# Mutating a nanobody against a Flavobacterium RelE/ParE family toxin

The target was a type II toxin-antitoxin system RelE/ParE family toxin from Flavobacterium.

Target sequence: MRKVVISKRATYELEDLFDFLDYKWSIDIRKKVAQKLNKNIEKIRLNPELFPKSTVRNTRKCVVSKQISLYYDFDEKNLNILRIFDTRQDPNKIKKIE

Starting nanobody, numbered sequentially along the chain: QVQLVETGGGLVQAGGSLRLSCATSGFTFSKQDHGWYRQAPGKERELVASISKGGSTNYADSVKGRFTISRDNAKNTISLEMNSLKPDDTAVYYCNILFKGLPSIQNWGQGTQVTVSS

Backbone model:
Amino acid sequence: MRKVVISKRATYELEDLFDFLDYKWSIDIRKKVAQKLNKNIEKIRLNPELFPKSTVRNTRKCVVSKQISLYYDFDEKNLNILRIFDTRQDPNKIKKIE
Amino acid sequence: QVQLVETGGGLVQAGGSLRLSCATSGFTFSKQDHGWYRQAPGKERELVASISKGGSTNYADSVKGRFTISRDNAKNTISLEMNSLKPDDTAVYYCNILFKGLPSIQNWGQGTQVTVSS
Repeated sequence: MRKVVISKRATYELEDLFDFLDYKWSIDIRKKVAQKLNKNIEKIRLNPELFPKSTVRNTRKCVVSKQISLYYDFDEKNLNILRIFDTRQDPNKIKKIE
Repeated sequence: QVQLVETGGGLVQAGGSLRLSCATSGFTFSKQDHGWYRQAPGKERELVASISKGGSTNYADSVKGRFTISRDNAKNTISLEMNSLKPDDTAVYYCNILFKGLPSIQNWGQGTQVTVSS
């Protein structure tokens, strides 16, 4: 079973997302978002080819909600969470992942 | 990348003491809550001590009064002082970030073995 690891950049993005949710919304909403993120992380750990590749790299995008996507890649041992991205931001930032 | 490296384990007699250390890199240490976990053979990994970014601590009932978690923001390290060790404390000990509500994230290191003999 692959080990789920998180990148430095995705760690900062998760910190920012949760701080935003706690500030703008509530702890209860942040908890629900966290549960949905974790459910999708487990899904892609078990089946990492479930979601389509990006147009420019072997990086894959898991859509968690209307606003939140996970960007990941994988190998035989690891599922690597590369970005946690709020899609209300500029769509051209997806190209900068590469 | 996010890394956590545990040191300080070993073999100790019951009633003895050990101090574990966790060197971290690849994230903003001062913004994160941290924890020490342990996993005994055939058991699930359990959180034994946690420390918030603000310094607040919590302990599992089984270790209260015997274990002390601390953090050093200048060195990006987390420590676990373990006193009055019991054979039941025998386990591999791991440190990690407390990713609130994301238990599937497993940036686990190799851990450090603590063995308590009677």

Every structure and every change in binding described here was predicted by computation, and none was measured.

1. When Gly26Asp, Gln106Ile and Asn107Ile were introduced together into the binder, predicted binding weakened. In the starting design, Gly26 in CDR1 grazed the target's Lys8. In CDR3, Gln106 made a backbone-to-backbone hydrogen bond with the target's Val4, while Asn107 rested on Val5 and hydrogen-bonded to the backbone of Ile6. The variant could not be placed reliably on the target, so we cannot say which mutation did the harm. The starting design remained the baseline.

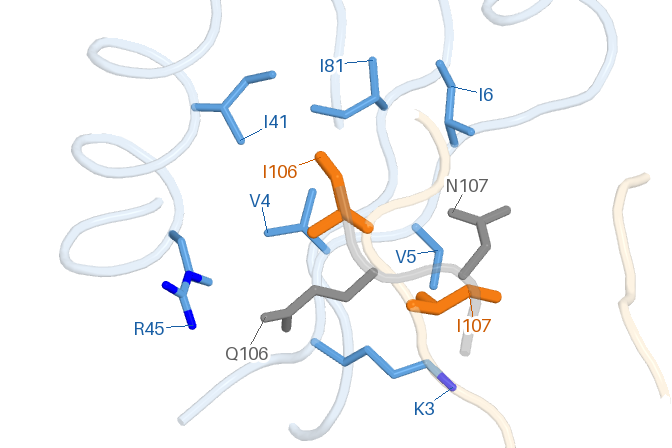
Gln106Ile and Asn107Ile are laid onto the earlier pose near target Val4, Val5 and Ile6, with old side chains gray, new ones orange and target residues blue. Throughout, dashed lines are the polar contacts of just the one model drawn; the description keeps to bonds found in a majority of the models.

2. If you made Phe27Met, Gln32His and Lys100Trp in this binder, predicted binding went up. Lys100 in CDR3 had sat against the target's Arg30, placing two positive charges together. Tryptophan removed that pairing and lay against the target's Leu14, Glu15 and Phe18, a plausible source of the gain, although the mutations were not separated. In CDR1, His32 kept glutamine's hydrogen bond to target Glu15, and Met27 stayed peripheral. The binder's Thr28 gained a backbone hydrogen bond to Glu15, while Asn107 loosened its hold. All three mutations entered the baseline.

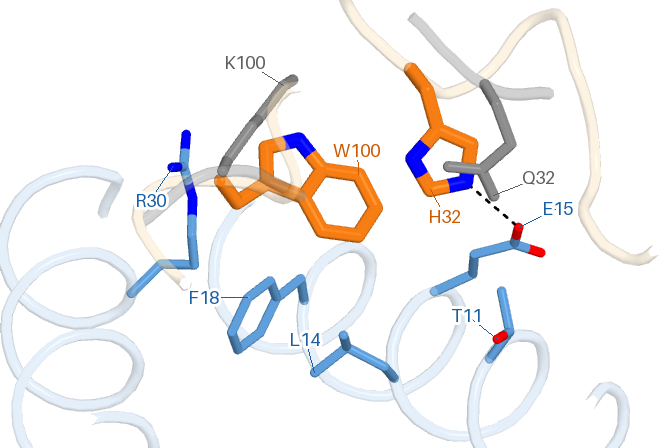
Lys100Trp and Gln32His are shown with target Leu14, Glu15, Phe18 and Arg30.

3. Compared with that baseline, the binder carrying Asn107Ala showed a loss of predicted affinity. Asn107 had only brushed the target strand from Val4 to Ile6, but alanine made no lasting contact, and the neighboring Gln106 lost its backbone hydrogen bond to target Val4. This suggests that even a lightly engaged asparagine helped hold the end of CDR3 along the strand.

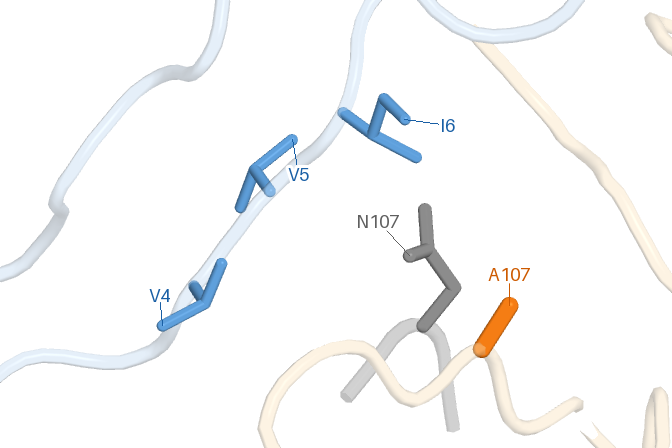
Asn107Ala is shown beside target Val4, Val5 and Ile6.

4. With Thr28Arg, Leu102Ile and Pro103Ile introduced, binding was predicted to weaken. Arg28 added salt bridges to the target's Glu15 and Asp16, which looked attractive. In CDR3, however, Leu102 had reached the target's Leu14, Phe18, Ala34, Leu37 and Asn38, and isoleucine kept only Asn38. Ile103 also made less contact with Asn38 than proline had. Isoleucine branches close to the backbone and may have fitted this patch poorly, with the lost packing outweighing the new charge pairs.

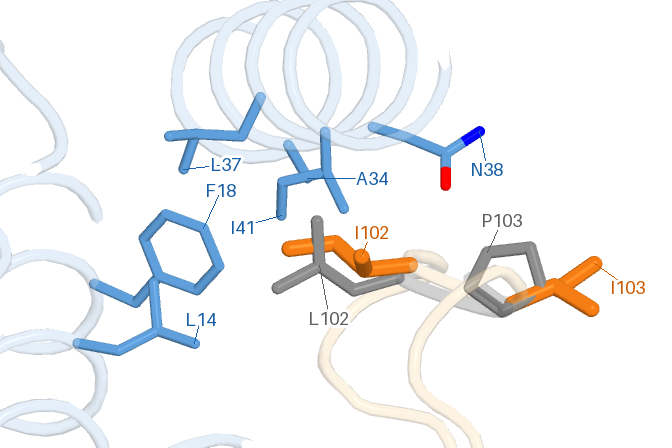
Leu102Ile and Pro103Ile are shown with target Leu14, Phe18, Ala34, Leu37 and Asn38.

5. If you made Leu102Trp alone, predicted binding dropped sharply. Tryptophan kept all of leucine's partners, added the target's Ile41 and hydrogen-bonded to the backbone of Ala34. But look at its neighbors in the binder: Pro103 came off target Asn38, and Ser104 lost its backbone hydrogen bond to Asn38 and its bond to Glu42. The large ring probably found room at the expense of the rest of the loop.

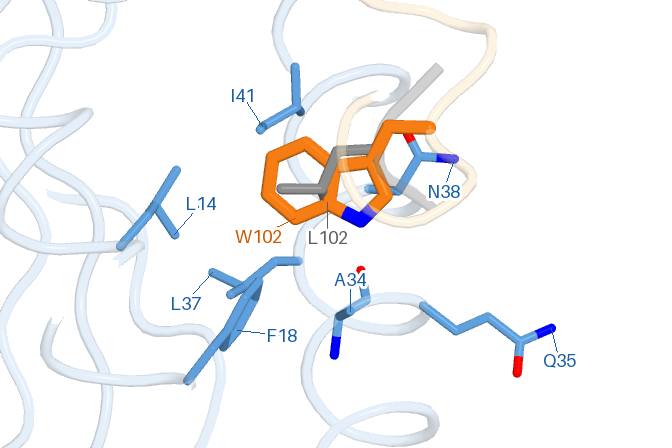
Leu102Trp is shown among target Leu14, Phe18, Ala34, Leu37, Asn38 and Ile41.

6. Relative to the baseline, the binder carrying Leu102Met showed essentially no change in predicted affinity. Methionine, similar in size and also hydrophobic, touched the same target residues as leucine. In this setting the two seemed interchangeable, and leucine stayed.

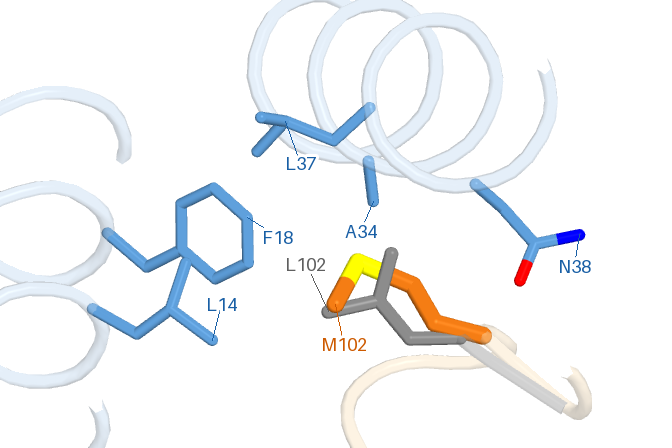
Leu102Met is shown with target Leu14, Phe18, Ala34, Leu37 and Asn38.

7. When Met27Phe, His32Lys and Ser104Asn were introduced, modelled binding became much weaker. Met27 had been marginal, but His32 had hydrogen-bonded to the target's Glu15, and Ser104 to its Asn38 and Glu42. Polar contacts on two helices were thus altered at once. No dependable pose emerged, so we cannot tell whether lysine could have paired with Glu15, or which mutation was responsible.

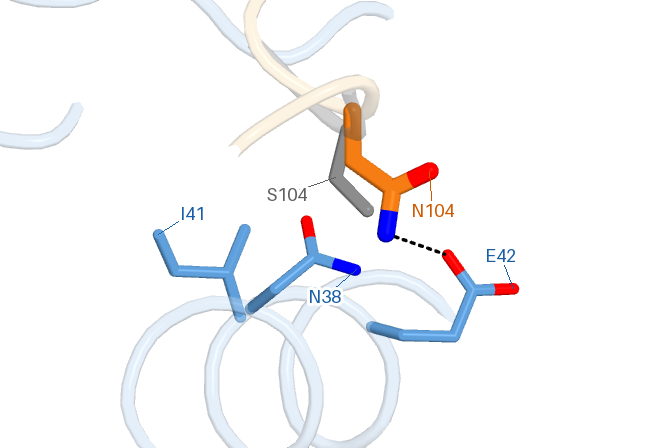
Ser104Asn is shown with target Asn38, Ile41 and Glu42.

8. If you made Phe99Trp, predicted binding rose sharply. In the baseline, this CDR3 phenylalanine only skimmed the target's Ile6, Thr11 and Leu14. The larger ring settled against Ile6 and Thr11, where strand meets helix. Further along the loop, Gln106 gained contact with target Lys3 and another hydrogen bond to the backbone of Val4, and Asn107 regained Val5, although Ile105 left Ile41. Tryptophan seems to have filled spare room and seated the loop better. This variant became the baseline.

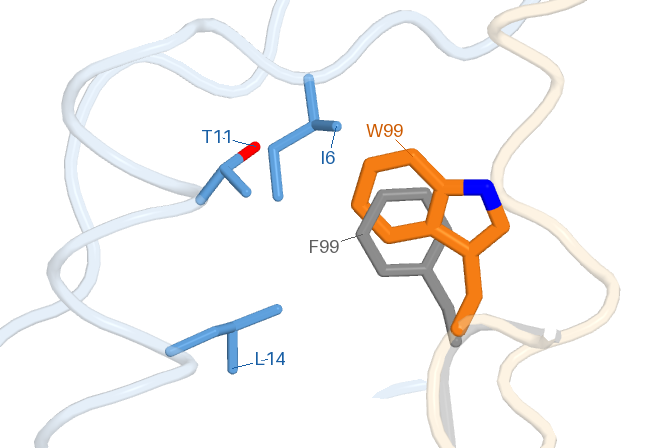
Phe99Trp is shown with target Ile6, Thr11 and Leu14.

9. Against the new baseline, the binder carrying Leu102Met showed a gain in predicted affinity. You have seen this mutation before, but with Trp99 present, leucine packed against only the target's Ala34 and Asn38. Methionine recovered Phe18 and Leu37, while the binder's Ser104 gave up some packing against Glu42. The longer, flexible chain presumably reached what leucine no longer could, so its value depended on its surroundings. Met102 was carried forward.

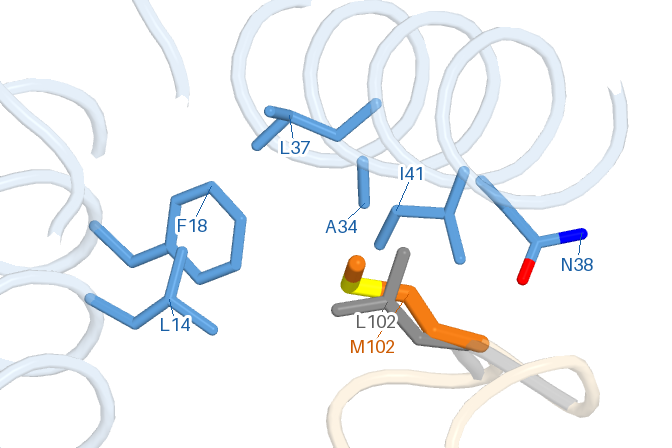
Leu102Met is shown with target Phe18, Ala34, Leu37 and Asn38.

10. Once Met27Asn, Ser104Ile and Asn107Lys were introduced, binding was expected to be far weaker. Ile104 kept the backbone hydrogen bond to target Asn38 but could not replace serine's side-chain bonds to Asn38 and Glu42. Lys107 lost asparagine's bond to the backbone of target Ile6, and Asn27 merely grazed Lys8. The whole binder shifted, taking Trp99 off Ile6 and breaking the salt bridge from its Lys31 to target Asp19. The contacts gained elsewhere apparently did not compensate.

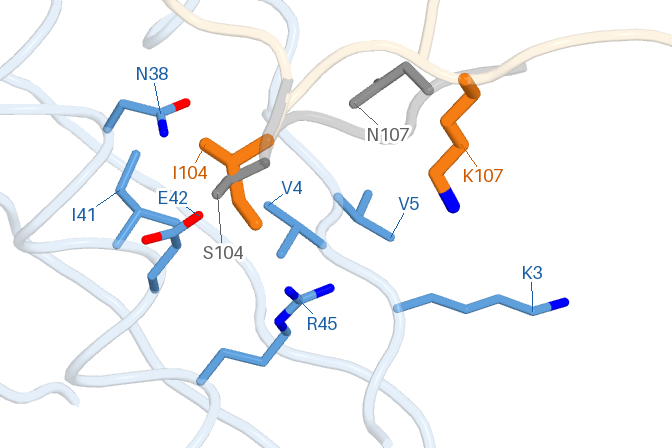
Ser104Ile and Asn107Lys are shown with target Lys3, Val4, Val5, Asn38, Ile41 and Glu42.

11. If you made Ile105Arg, predicted binding fell steeply. This CDR3 isoleucine had rested on the target's Ile6, whereas arginine only brushed Val4. The binder's Met102 also lost target Leu37, and Ser104 lost Ile41 and its backbone bond to Asn38. A long, charged side chain probably suited this hydrophobic spot poorly and unsettled its neighbors.

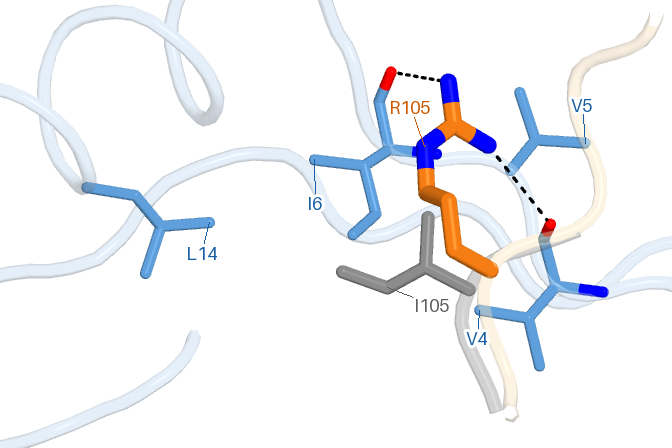
Ile105Arg is shown with target Val4, Val5, Ile6 and Leu14.

12. Compared with the baseline, the binder carrying Gly26Asp alone showed a large loss of predicted affinity. Glycine had lightly touched the target's Lys8, Thr11 and Tyr12, and aspartate formed a salt bridge with Lys8, so the contacts do not explain the result. Glycine allows backbone shapes that other residues find costly, and CDR1 may have needed that freedom.

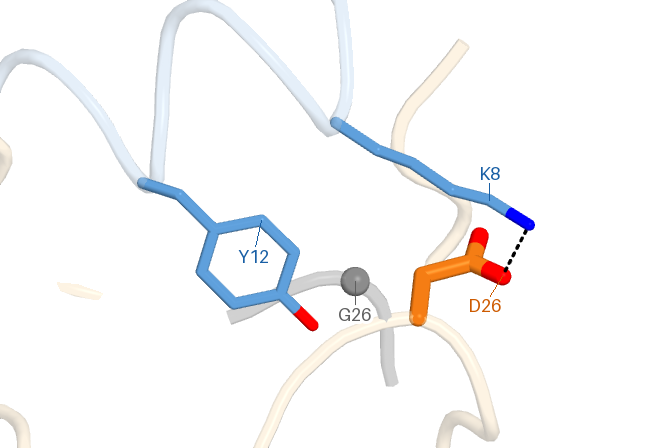
Gly26Asp is shown beside target Lys8 and Tyr12.

13. When Ser104Asn was introduced by itself, predicted binding stayed about the same. Asparagine gave up serine's hydrogen bond to target Glu42 but added one to the backbone of Asn38. The binder's Met102 lost Leu37, and Pro103 lost Asn38. It looked like an even trade, suggesting that another small polar residue could serve here. Serine stayed.

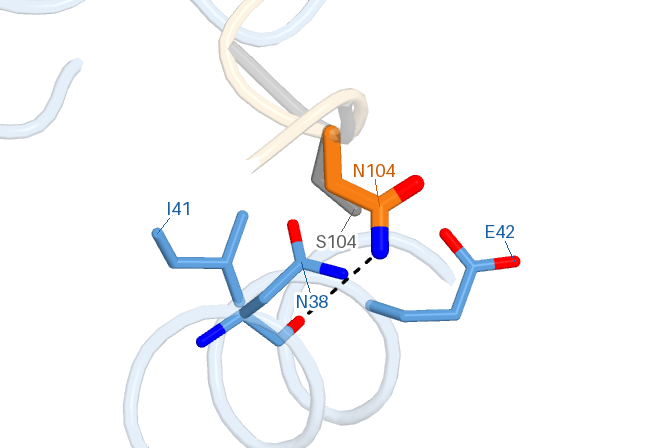
Ser104Asn is shown with target Asn38, Ile41 and Glu42.

14. If you made His32Gln, restoring the original residue, predicted binding went down a long way. Glutamine still hydrogen-bonded to the target's Glu15 but lacked histidine's packing against it. In CDR3, Met102 traded target Leu37 for Leu14, Gln106 lost a bond to Val4, and Asn107 left Val5. Histidine therefore mattered in this background, perhaps because its rigid ring also helped position CDR3.

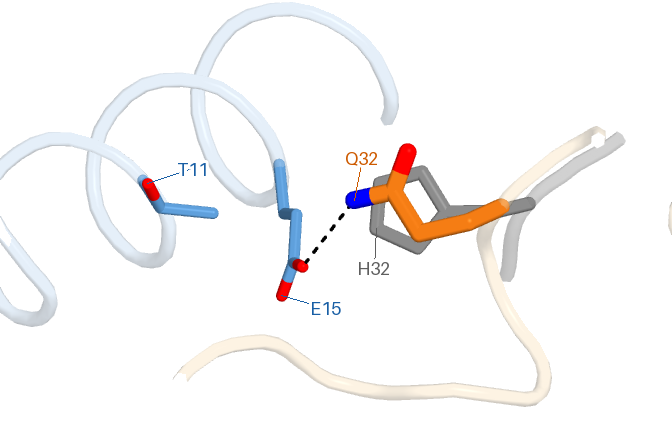
His32Gln is shown with target Thr11 and Glu15.

15. Relative to the baseline, the binder carrying Gly26Leu showed lower predicted affinity. Leucine lay against the target's Thr11 and Tyr12, which glycine had only grazed, but the binder's Thr28 lost its backbone hydrogen bond to Glu15. Both a charged and a hydrophobic replacement had now added contact and fared worse, consistent with glycine supporting the shape of CDR1.

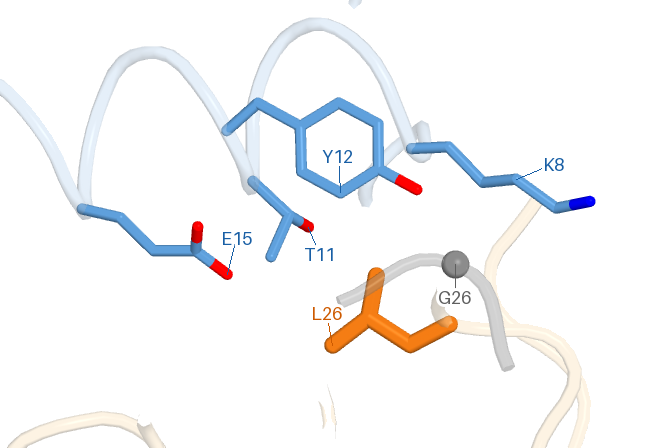
Gly26Leu is shown with target Lys8, Thr11, Tyr12 and Glu15.

16. With Met27Ile, Ser104Gln and Asn107Trp introduced, binding was predicted to weaken greatly. Ile27 touched the target's Thr11, and Gln104 reached its Arg45 but lost serine's side-chain bonds to Asn38 and Glu42. Trp107 kept contact with target Val5 without asparagine's bond to Ile6, and Gln106 lost both hydrogen bonds to Val4. Loosening from the strand is a likely explanation, though no single mutation can be blamed.

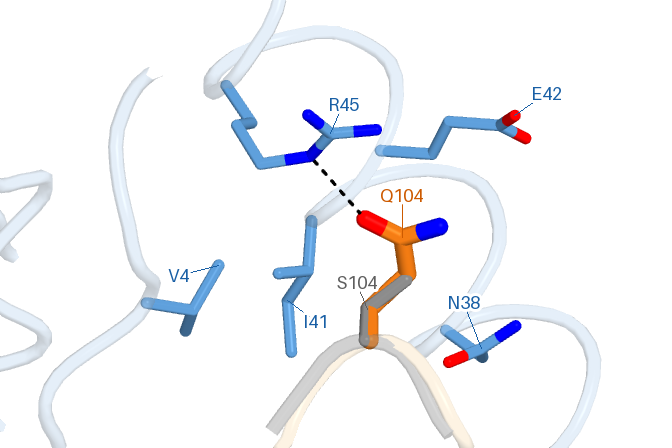
Ser104Gln is shown with target Asn38, Ile41, Glu42 and Arg45.

17. If you made Trp100Met, Met102Thr and Ser104Asn, predicted binding fell heavily, and no reliable pose was found. Trp100 had covered the target's Leu14, Glu15, Phe18 and Arg30, and Met102 its Phe18, Ala34, Leu37 and Asn38. Since Ser104Asn alone had been tolerated, suspicion falls on shrinking the two residues that shared this largely hydrophobic surface.

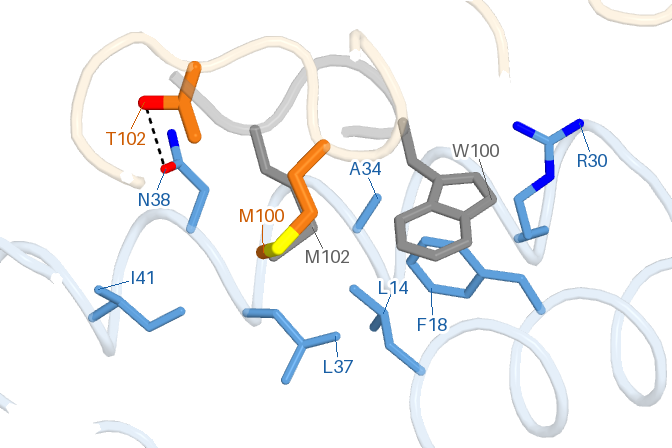
Trp100Met and Met102Thr are shown with target Leu14, Phe18, Arg30, Ala34, Leu37 and Asn38.

18. Compared with the baseline, the binder carrying Lys31Gly showed little change in predicted affinity. This CDR1 lysine had lain against the target's Glu15 and formed a salt bridge with Asp19. Glycine kept neither contact, while the binder's Met27 gained a backbone hydrogen bond to target Tyr12. The salt bridge may have been worth little, or the new bond may have offset its loss. Lysine stayed.

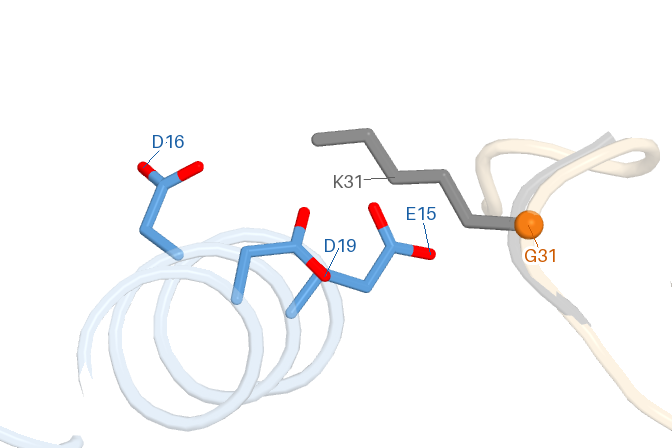
Lys31Gly is shown with target Glu15, Asp16 and Asp19.

The best design was therefore variant 9, carrying Phe27Met, Gln32His, Phe99Trp, Lys100Trp and Leu102Met. It had a confidently modelled interface and was predicted to bind far better than the starting nanobody.

Final sequence: QVQLVETGGGLVQAGGSLRLSCATSGMTFSKHDHGWYRQAPGKERELVASISKGGSTNYADSVKGRFTISRDNAKNTISLEMNSLKPDDTAVYYCNILWWGMPSIQNWGQGTQVTVSS

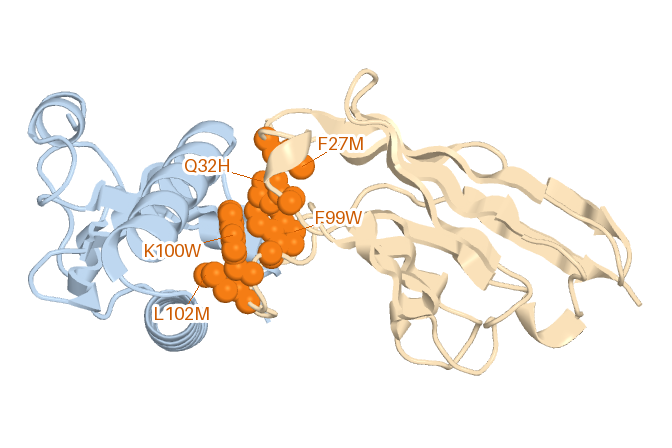
The final complex is shown with the target pale blue, the binder pale orange and the side chains that differ from the start as orange spheres.

So what did this target want? The predictions favored a CDR3 with well-fitted hydrophobic side chains: Trp99 against the target's Ile6 and Thr11, Trp100 over Leu14 and Phe18, a flexible Met102 reaching Phe18 and Leu37, and Ile105 on Ile6. Around these, they favored a small polar residue at binder position 104, serine or asparagine, bonding to target Asn38, and Gln106 and Asn107 bonding along the backbone of target Val4 and Ile6. In CDR1 they favored keeping Gly26, with Thr28 and His32 engaging target Glu15, while Lys31 appeared dispensable.

The predictions argued against tryptophan at binder position 102, arginine at 105, replacing Asn107 and, less directly, a positive charge at 100 beside the target's Arg30. Extra contacts, even salt bridges, were no guarantee of better predicted binding, especially when neighboring residues lost their hydrogen bonds.